Tuning an antibody against a bacterial YtkA-like domain

The starting design was an antibody Fv set against a bacterial YtkA-like domain-containing protein, with both its heavy chain (HC) and light chain (LC) touching the target.

Target: MQVSKHISIIWTFLFLISCNENNTLSPQFEPEITNNTDSFEFQATGVNNVTQTLTYTWENTGTQANINQASIITSGSATLKIEDTNGEVVYQKDLKENGNFSSVFGFSGDWKITVTLSKMSGDINFRVEKSTP

Starting design: VH: DVQLQESGPSLVKPSQTLSLTCSVTGDSITSRFWSWIRKFPGNRLEYMGYVSRSGSTKYNPSLKSRISITRDTSKNQYYLDLNSVTTEDTATYYCANGSLRYWGQGTLVTVSA VL: DIVLTQSPATLSVTPGNSVSLSCRASQSVDQGLHWYQQKSHESPRLLIKFASQLESGIPSRFSGSGSGTDFTLSINSVETEDFGMYFCQQTYGSKRTFGGGTKLEIK

Co-folded model of the target and the binder:
């Protein structure tokens, strides 16, 4: 059936291009997370056009956190927000701003880490640690 | 505007369970952590514990074997259960949010035979 | 346990004078030290959070200072509505303890 083979190839090109390029439904990417009491690490490499909000519960036994950000954002945007156990925002920064930062004071307990990606491509690396006097 | 109100019995017999309810209005119970505090005769305050935004709990170690803090998100309420009470548990019991900015009026619970 | 020792236990003052109340922690609590006022028949009222941050709606005559183990609540020009009990509380880590209180009374 030579004709059916030709017809399959032609319409397969049209449908294949349409179906295979649906990046709006990309599955969750799988960042590497280390989540211990007083120490949280997030790493994702080769991120490609991801739109997603990720939230994590992180136990901080202190009143402040130190944040190290070391990301490469090639397109889109990525933000980090941290809320203390009371739900007060103690840190909010664009992940492209690399360096060492400190949160404002917050209440100890379960802190919430929110990573918001919008059509983001690049590499994300950050660490959140309990501040020690 | 956040408001908290304690409710429950004012008199409990020794060895029974003290059970209190805190009704919260003006905020969702899942948006903050919520605490129980008590004030003994003689003006001594004791932090009893909390339930977190995720529903996890932390308790004062001196109470850990006897205390339970739970919540019902559909009623916007959280609860204190204190088992095996003695006369030393006589106190005014307060519910409060986690930063202790908003407090209930307090309810006196007397433990006596 | 982190023990908070408040001194003096009672402080008598004539209105218009300034006072300082002390709270000493048995180990460092960093900046996780808070101050409350409780008047007779009222619930406690948050005055100062994180050692020195004045809570919204609290008069500016109240101020807090200190870090680590030694903390002070200051009241500049005490007014008649200021009499009552004052408590410090630490929230470093999950353990949350109160001091024994200082009674501020009219001289």
């Amino acid at each position: 059936m030579q004709v059916s083979k030709h017809i399959s190839i032609i319409w397969t090109f049209l449908f294949l291009i349409s179906c295979n390029e649906n990046n709006t439904l990309s599955p969750q990417f799988e960042p590497e997370i280390t989540n211990n009491t007083d120490s949280f690490e997030f790493q994702a490499t080769g991120v490609n056009n991801v739109t997603q909000t990720l939230t994590y519960t992180w136990e901080n036994t202190g009143t402040q956190a130190n944040i190290n950000q070391a990301s490469i954002i090639t397109s889109g945007s990525a933000t980090l927000k941290i809320e203390d156990t009371n739900g007060e925002v103690v840190y909010q920064k664009d992940l492209k701003e690399n360096g060492n930062f400190s949160s404002v004071f917050g209440f100890s307990g379960d802190w919430k880490i929110t990573v918001t990606l919008s059509k983001m491509s690049g590499d994300i690396n950050f660490r959140v640690e309990k501040s020690t006097p | 505007d956040v408001q908290l109100q304690e409710s429950g019995p004012s008199l409990v017999k020794p060895s029974q369970t003290l059970s209190l309810t805190c009704s919260v209005t003006g905020d969702s119970i899942t948006s903050r952590f919520w605490s129980w505090i008590r004030k003994f005769p003689g003006n001594r305050l004791e932090y009893m514990g909390y339930v977190s935004r995720s529903g996890s709990t932390k308790y004062n170690p001196s109470l850990k074997s006897r205390i339970s803090i739970t919540r019902d998100t559909s009623k916007n309420q959280y609860y204190l259960d204190l088992n095996s009470v003695t006369t030393e548990d006589t106190a005014t019991y307060y519910c409060a949010n986690g930063s202790l900015r908003y407090w209930g009026q307090g309810t006196l619970v007397t433990v006596s035979a | 346990d982190i023990v908070l020792t408040q001194s003096p236990a009672t402080l008598s003052v004539t209105p218009g004078n300034s006072v300082s109340l002390s709270c000493r922690a048995s180990q460092s609590v960093d900046q996780g030290l808070h101050w409350y006022q409780q008047k007779s028949h009222e619930s406690p009222r948050l005055l100062i959070k994180f050692a020195s941050q004045l809570e919204s709606g609290i008069p500016s005559r109240f101020s807090g200072s200190g870090s680590g183990t030694d903390f002070t609540l200051s009241i500049n020009s005490v007014e008649t509505e200021d009499f009552g009990m004052y408590f410090c509380q630490q929230t470093y880590g999950s353990k949350r303890t109160f001091g024994g209180g200082t009674k501020l009374e009219i001289k």

Numbering runs sequentially along each chain, without an antibody scheme, and residues lacking an HC or LC label belong to the target. All structures and changes in binding were computed, and none was checked by experiment.

The light chain gathered around the F105 to S108 loop and reached T61, G62, K130 and P133. The heavy chain lay against T85 to G87, touched F107 and formed a salt bridge with E59. Each variant was built on the best design so far, called the reference, and compared with it.

The first variant was HC R32K + LC R96H. HC R32 had grazed N86 and E88, while LC R96 hydrogen-bonded to the S108 backbone. Computed binding went down. No reliable pose emerged, though histidine may have been too short to replace that bond.

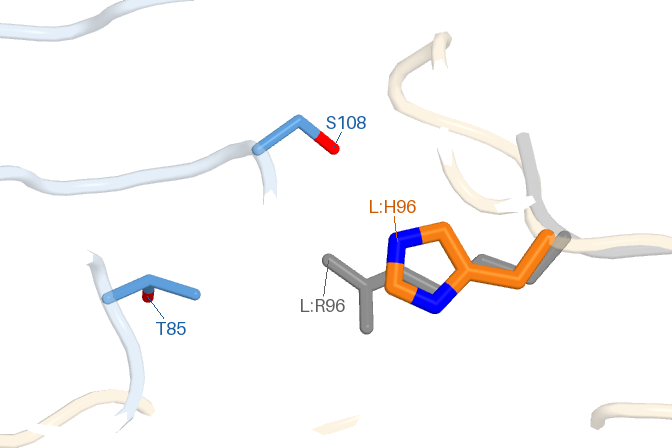
LC R96H, overlaid on the earlier pose near T85 and S108, with the old side chain gray, the new one orange and target residues blue. In every panel, a dashed line is a polar contact in that particular model; some don't hold up in repeat predictions, and the text doesn't count them.

HC R32Q + HC S52K + LC D30N changed that same HC arginine, a serine with no steady partner and an aspartate resting against P133. The variant was inferior by the score. Its placement was uncertain, leaving the cause open.

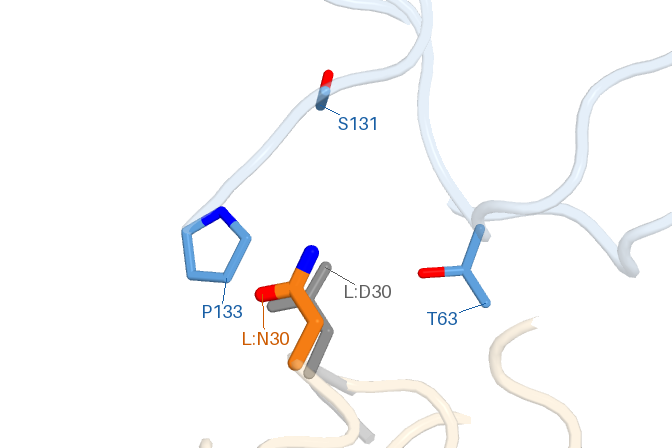
LC D30N near T63, S131 and P133.

HC K58Y + LC Q31L replaced the lysine paired with E59 and a glutamine lying against F105. This was predicted to impair binding severely. No dependable pose was found, but tyrosine cannot make a salt bridge, which may have contributed.

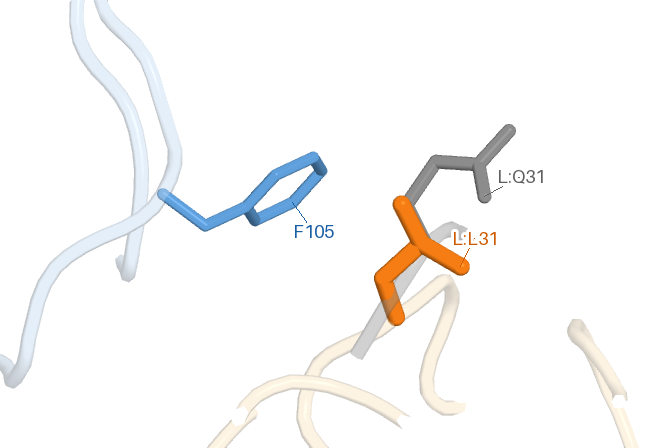
LC Q31L beside F105.

In HC R53W + HC S56R + LC S94F, the old residues had respectively leaned on G87, brushed D110 and made no lasting contact. The modelled interaction got stronger, and this became the reference. HC W53 spread over T57, T85 and K112 and hydrogen-bonded to the D110 backbone. HC R56 formed salt bridges with E59 and D110, and LC F94 met T61. Added aromatic surface and complementary charge both plausibly helped, although their shares could not be separated.

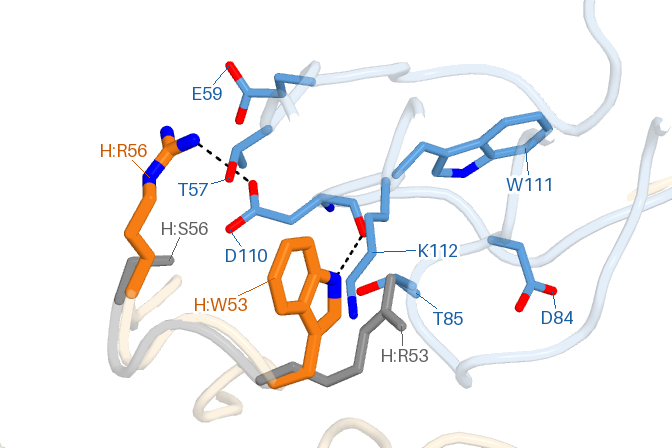
HC R53W + HC S56R among T57, E59, T85, D110 and K112.

HC F33G removed a ring that touched T85, N86 and F107. Computed binding went up, and the edit was kept. The glycine itself hardly reached the target, but HC W53 gained a backbone bond with T85 and contact with W111, and the HC G98 backbone bonded to N86. Removing bulk apparently let the neighbouring loops settle closer.

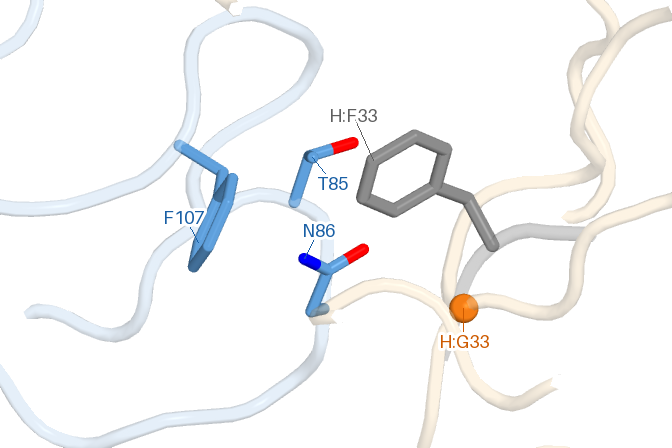
HC F33G beside T85, N86 and F107.

LC F50W enlarged the ring in CDR-L2 that covered F105, G106 and F107. Predicted binding was essentially unchanged, so the reference stayed. Tryptophan kept those contacts and added T63, but LC T91 and LC R96 lost bonds to S108, perhaps cancelling the gain.

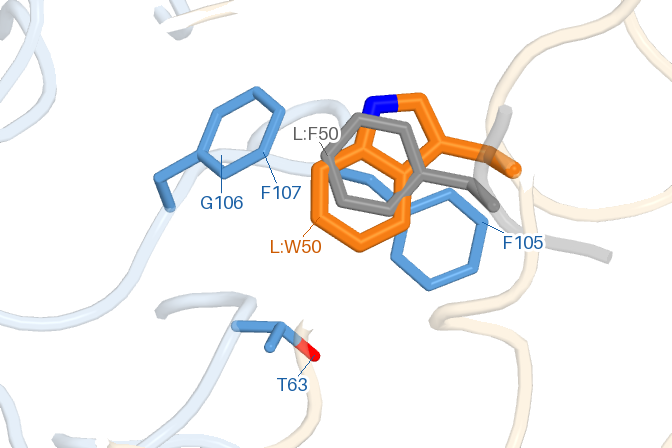
LC F50W with T63 and F105 to F107.

HC W53F + LC D30E altered the tryptophan spanning T57, T85, W111 and K112, and the aspartate at P133. The modelled interaction got weaker. LC E30 added a hydrogen bond to T63, while HC F53 covered similar ground without the bonds to the T85 and D110 backbones. Phenylalanine lacks the indole NH, a possible reason for the decline.

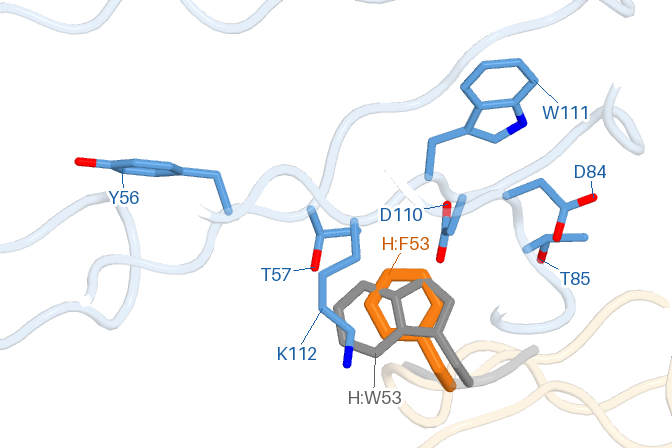
HC W53F among T57, T85, D110, W111 and K112.

HC S54E + LC F50I replaced a serine bonded to D110 and the ring over F105 to F107. Computed binding fell sharply, and no trustworthy pose remained. A glutamate near D110 could have been repelled, and isoleucine offered no flat aromatic face.

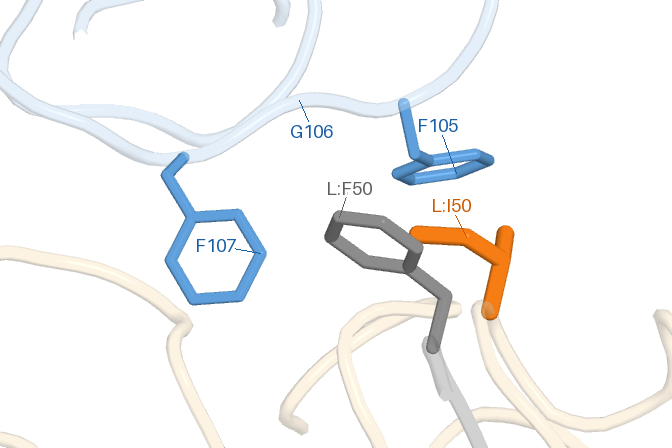
LC F50I beside F105, G106 and F107.

HC G33I + LC F50L changed the glycine skimming T85 and N86, along with that same LC ring. The pair was far inferior by the score. LC L50 still touched F105 to F107, and HC I33 met T85, but HC W53 lost T85 and W111. This suggested renewed crowding at HC position 33.

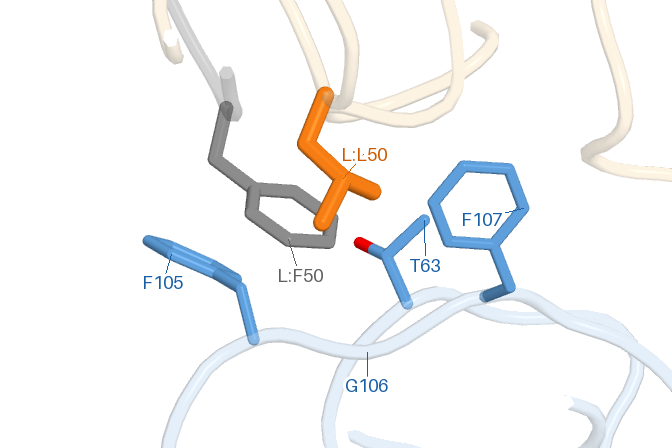
LC F50L with T63 and F105 to F107.

HC G33V + LC D30N revisited that glycine and the aspartate against P133. The modelled interaction got much weaker. LC N30 only grazed Q64 and P133. HC V33 met T85, and HC W53 again lost T85 and W111, so even a modest branched side chain seemed to obstruct it.

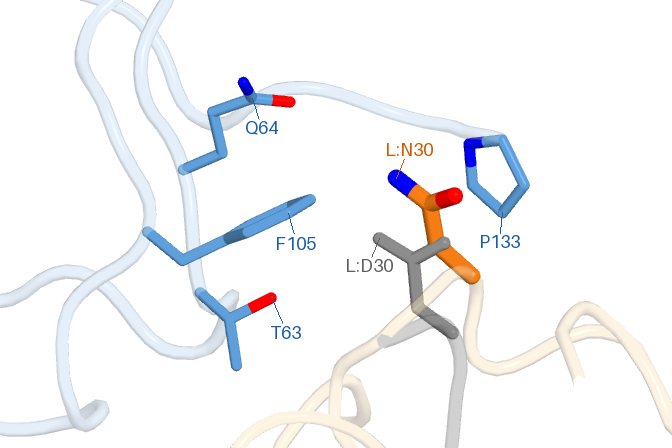
LC D30N near T63, Q64, F105 and P133.

HC G98K changed the CDR-H3 glycine whose backbone bonded to N86. This edit alone was predicted to impair binding greatly. The complex could not be placed with confidence, and there may simply have been no room for lysine.

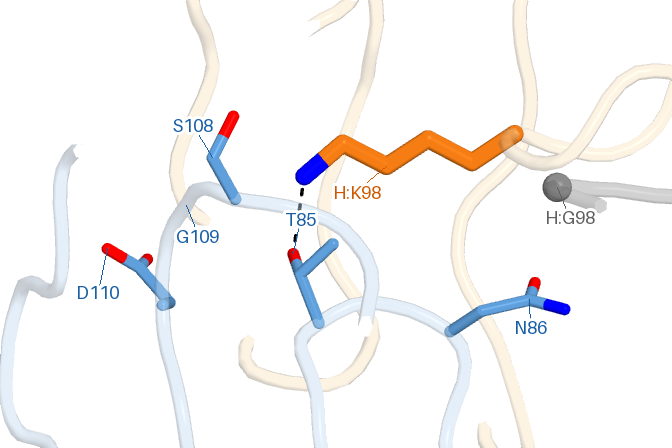
HC G98K near T85, N86 and S108 to D110.

LC T91S + LC K95H edited CDR-L3, where the threonine touched F107 and bonded through its backbone to S108, and the lysine had no steady partner. Computed binding rose substantially, giving a new reference. LC S91 added a backbone-to-backbone bond with S108, LC Y92 gained contact with G62 and T63, and LC F94 reached S108. LC H95 stayed clear of the target, and HC R56 lost its bridge to E59. The LC loop may have seated better, though neither edit could take sole credit.

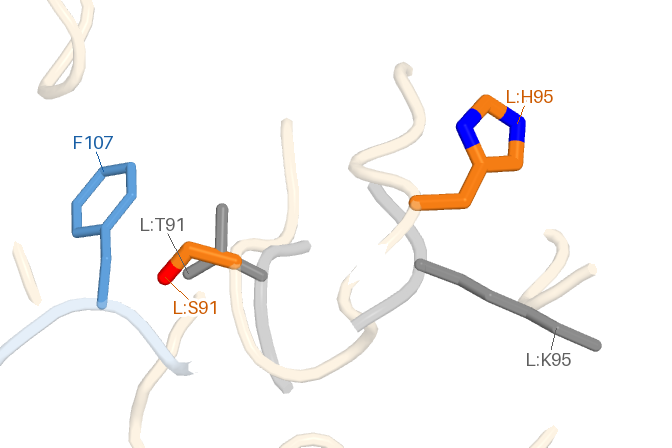
LC T91S + LC K95H, shown with F107.

HC G98I + LC R96D replaced the glycine bonded to N86 and the arginine that now touched F107 and bonded to S108. The variant was much inferior by the score. HC I98 kept its bond and touched T85, N86 and F107, but LC D96 lost hold of the target, and HC W53 lost its backbone bond with T85. Aspartate presumably could not supply arginine's reach or hydrogen-bond donors.

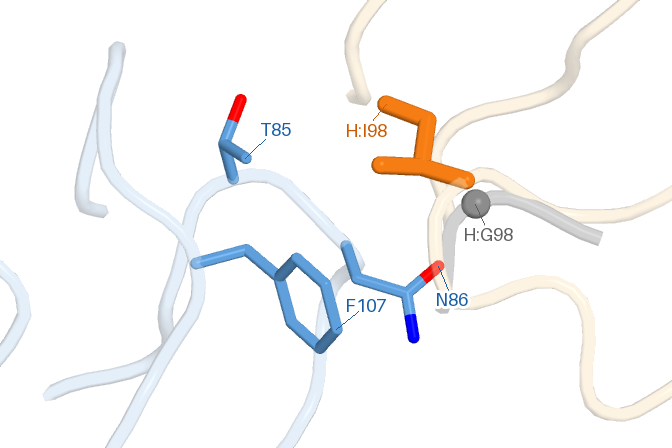
HC G98I among T85, N86 and F107.

LC S91L + LC R96T changed two residues that each held F107 and S108. Computed binding dropped steeply. LC L91 kept only F107, and LC T96 made no stable contact. Losing their hydrogen bonds to S108 was the likely cost.

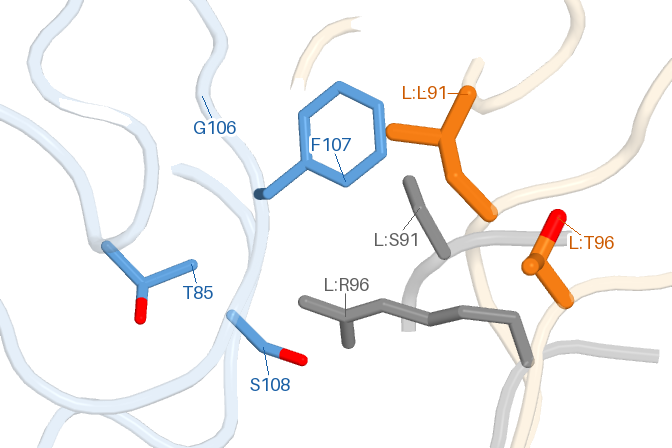
LC S91L + LC R96T near T85 and G106 to S108.

LC V29I + LC S91T enlarged a valine that brushed T63 and restored threonine at the position holding F107 and S108. The modelled interaction got weaker. LC I29 made no steady contact, while LC T91 retained all of the serine's, including the backbone-to-backbone bond. That bond therefore did not require serine, and the contacts did not explain the decline.

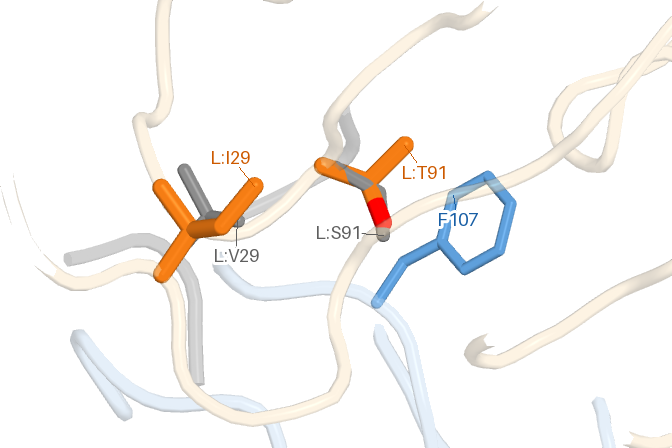
LC V29I + LC S91T, shown with F107.

HC G98E + LC F50L again replaced the glycine at N86 and the ring over F105 to F107. This was predicted to impair binding heavily. HC E98 bonded to T85, but HC G33 and HC W53 lost their backbone bonds with N86 and T85, and LC L50 kept only F105. Crowding on one side and thinner coverage on the other could both have contributed.

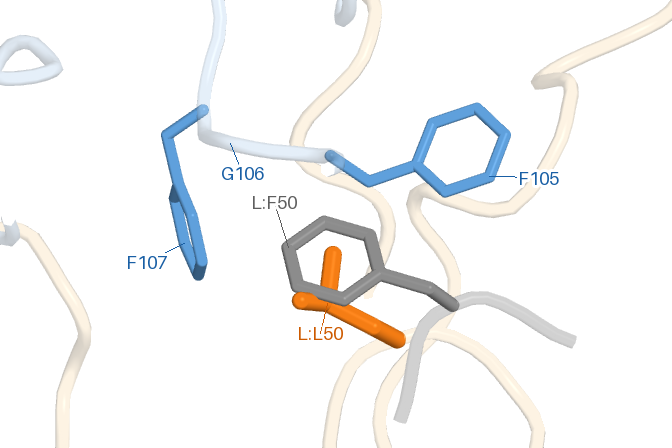
LC F50L against F105, G106 and F107.

The best design overall carried HC F33G + HC R53W + HC S56R + LC T91S + LC S94F + LC K95H. It was far superior to the start by the score, with a confidently modelled interface.

Final design: VH: DVQLQESGPSLVKPSQTLSLTCSVTGDSITSRGWSWIRKFPGNRLEYMGYVSWSGRTKYNPSLKSRISITRDTSKNQYYLDLNSVTTEDTATYYCANGSLRYWGQGTLVTVSA VL: DIVLTQSPATLSVTPGNSVSLSCRASQSVDQGLHWYQQKSHESPRLLIKFASQLESGIPSRFSGSGSGTDFTLSINSVETEDFGMYFCQQSYGFHRTFGGGTKLEIK

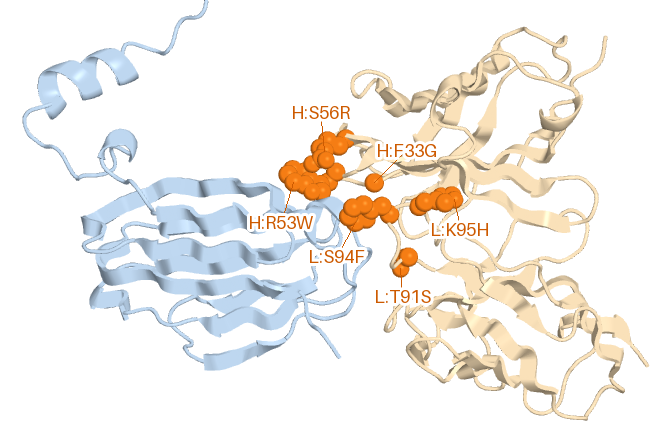
The final complex, with the target pale blue, the binder pale orange and side chains that differ from the start as orange spheres.

What the predictions favored on this target was close backbone contact flanked by aromatic rings. At F105 to S108, that meant an aromatic at LC 50, a small residue at LC 91, tentatively serine, and arginine at LC 96 to bond with S108. LC Y92 and LC F94 extended the contact across T61 to T63. On the heavy chain, the predictions favored tryptophan at HC 53 against T57, T85, W111 and K112, arginine at HC 56 facing D110, and glycines at HC 33 and HC 98 to let the T85 and N86 loop approach.

The clearest things to avoid, supported by single edits, were phenylalanine at HC 33 and lysine at HC 98. Other side chains at those positions, aliphatic residues at LC 50, shorter residues at LC 96 and an acid near D110 also accompanied weaker predicted binding, though always alongside other edits.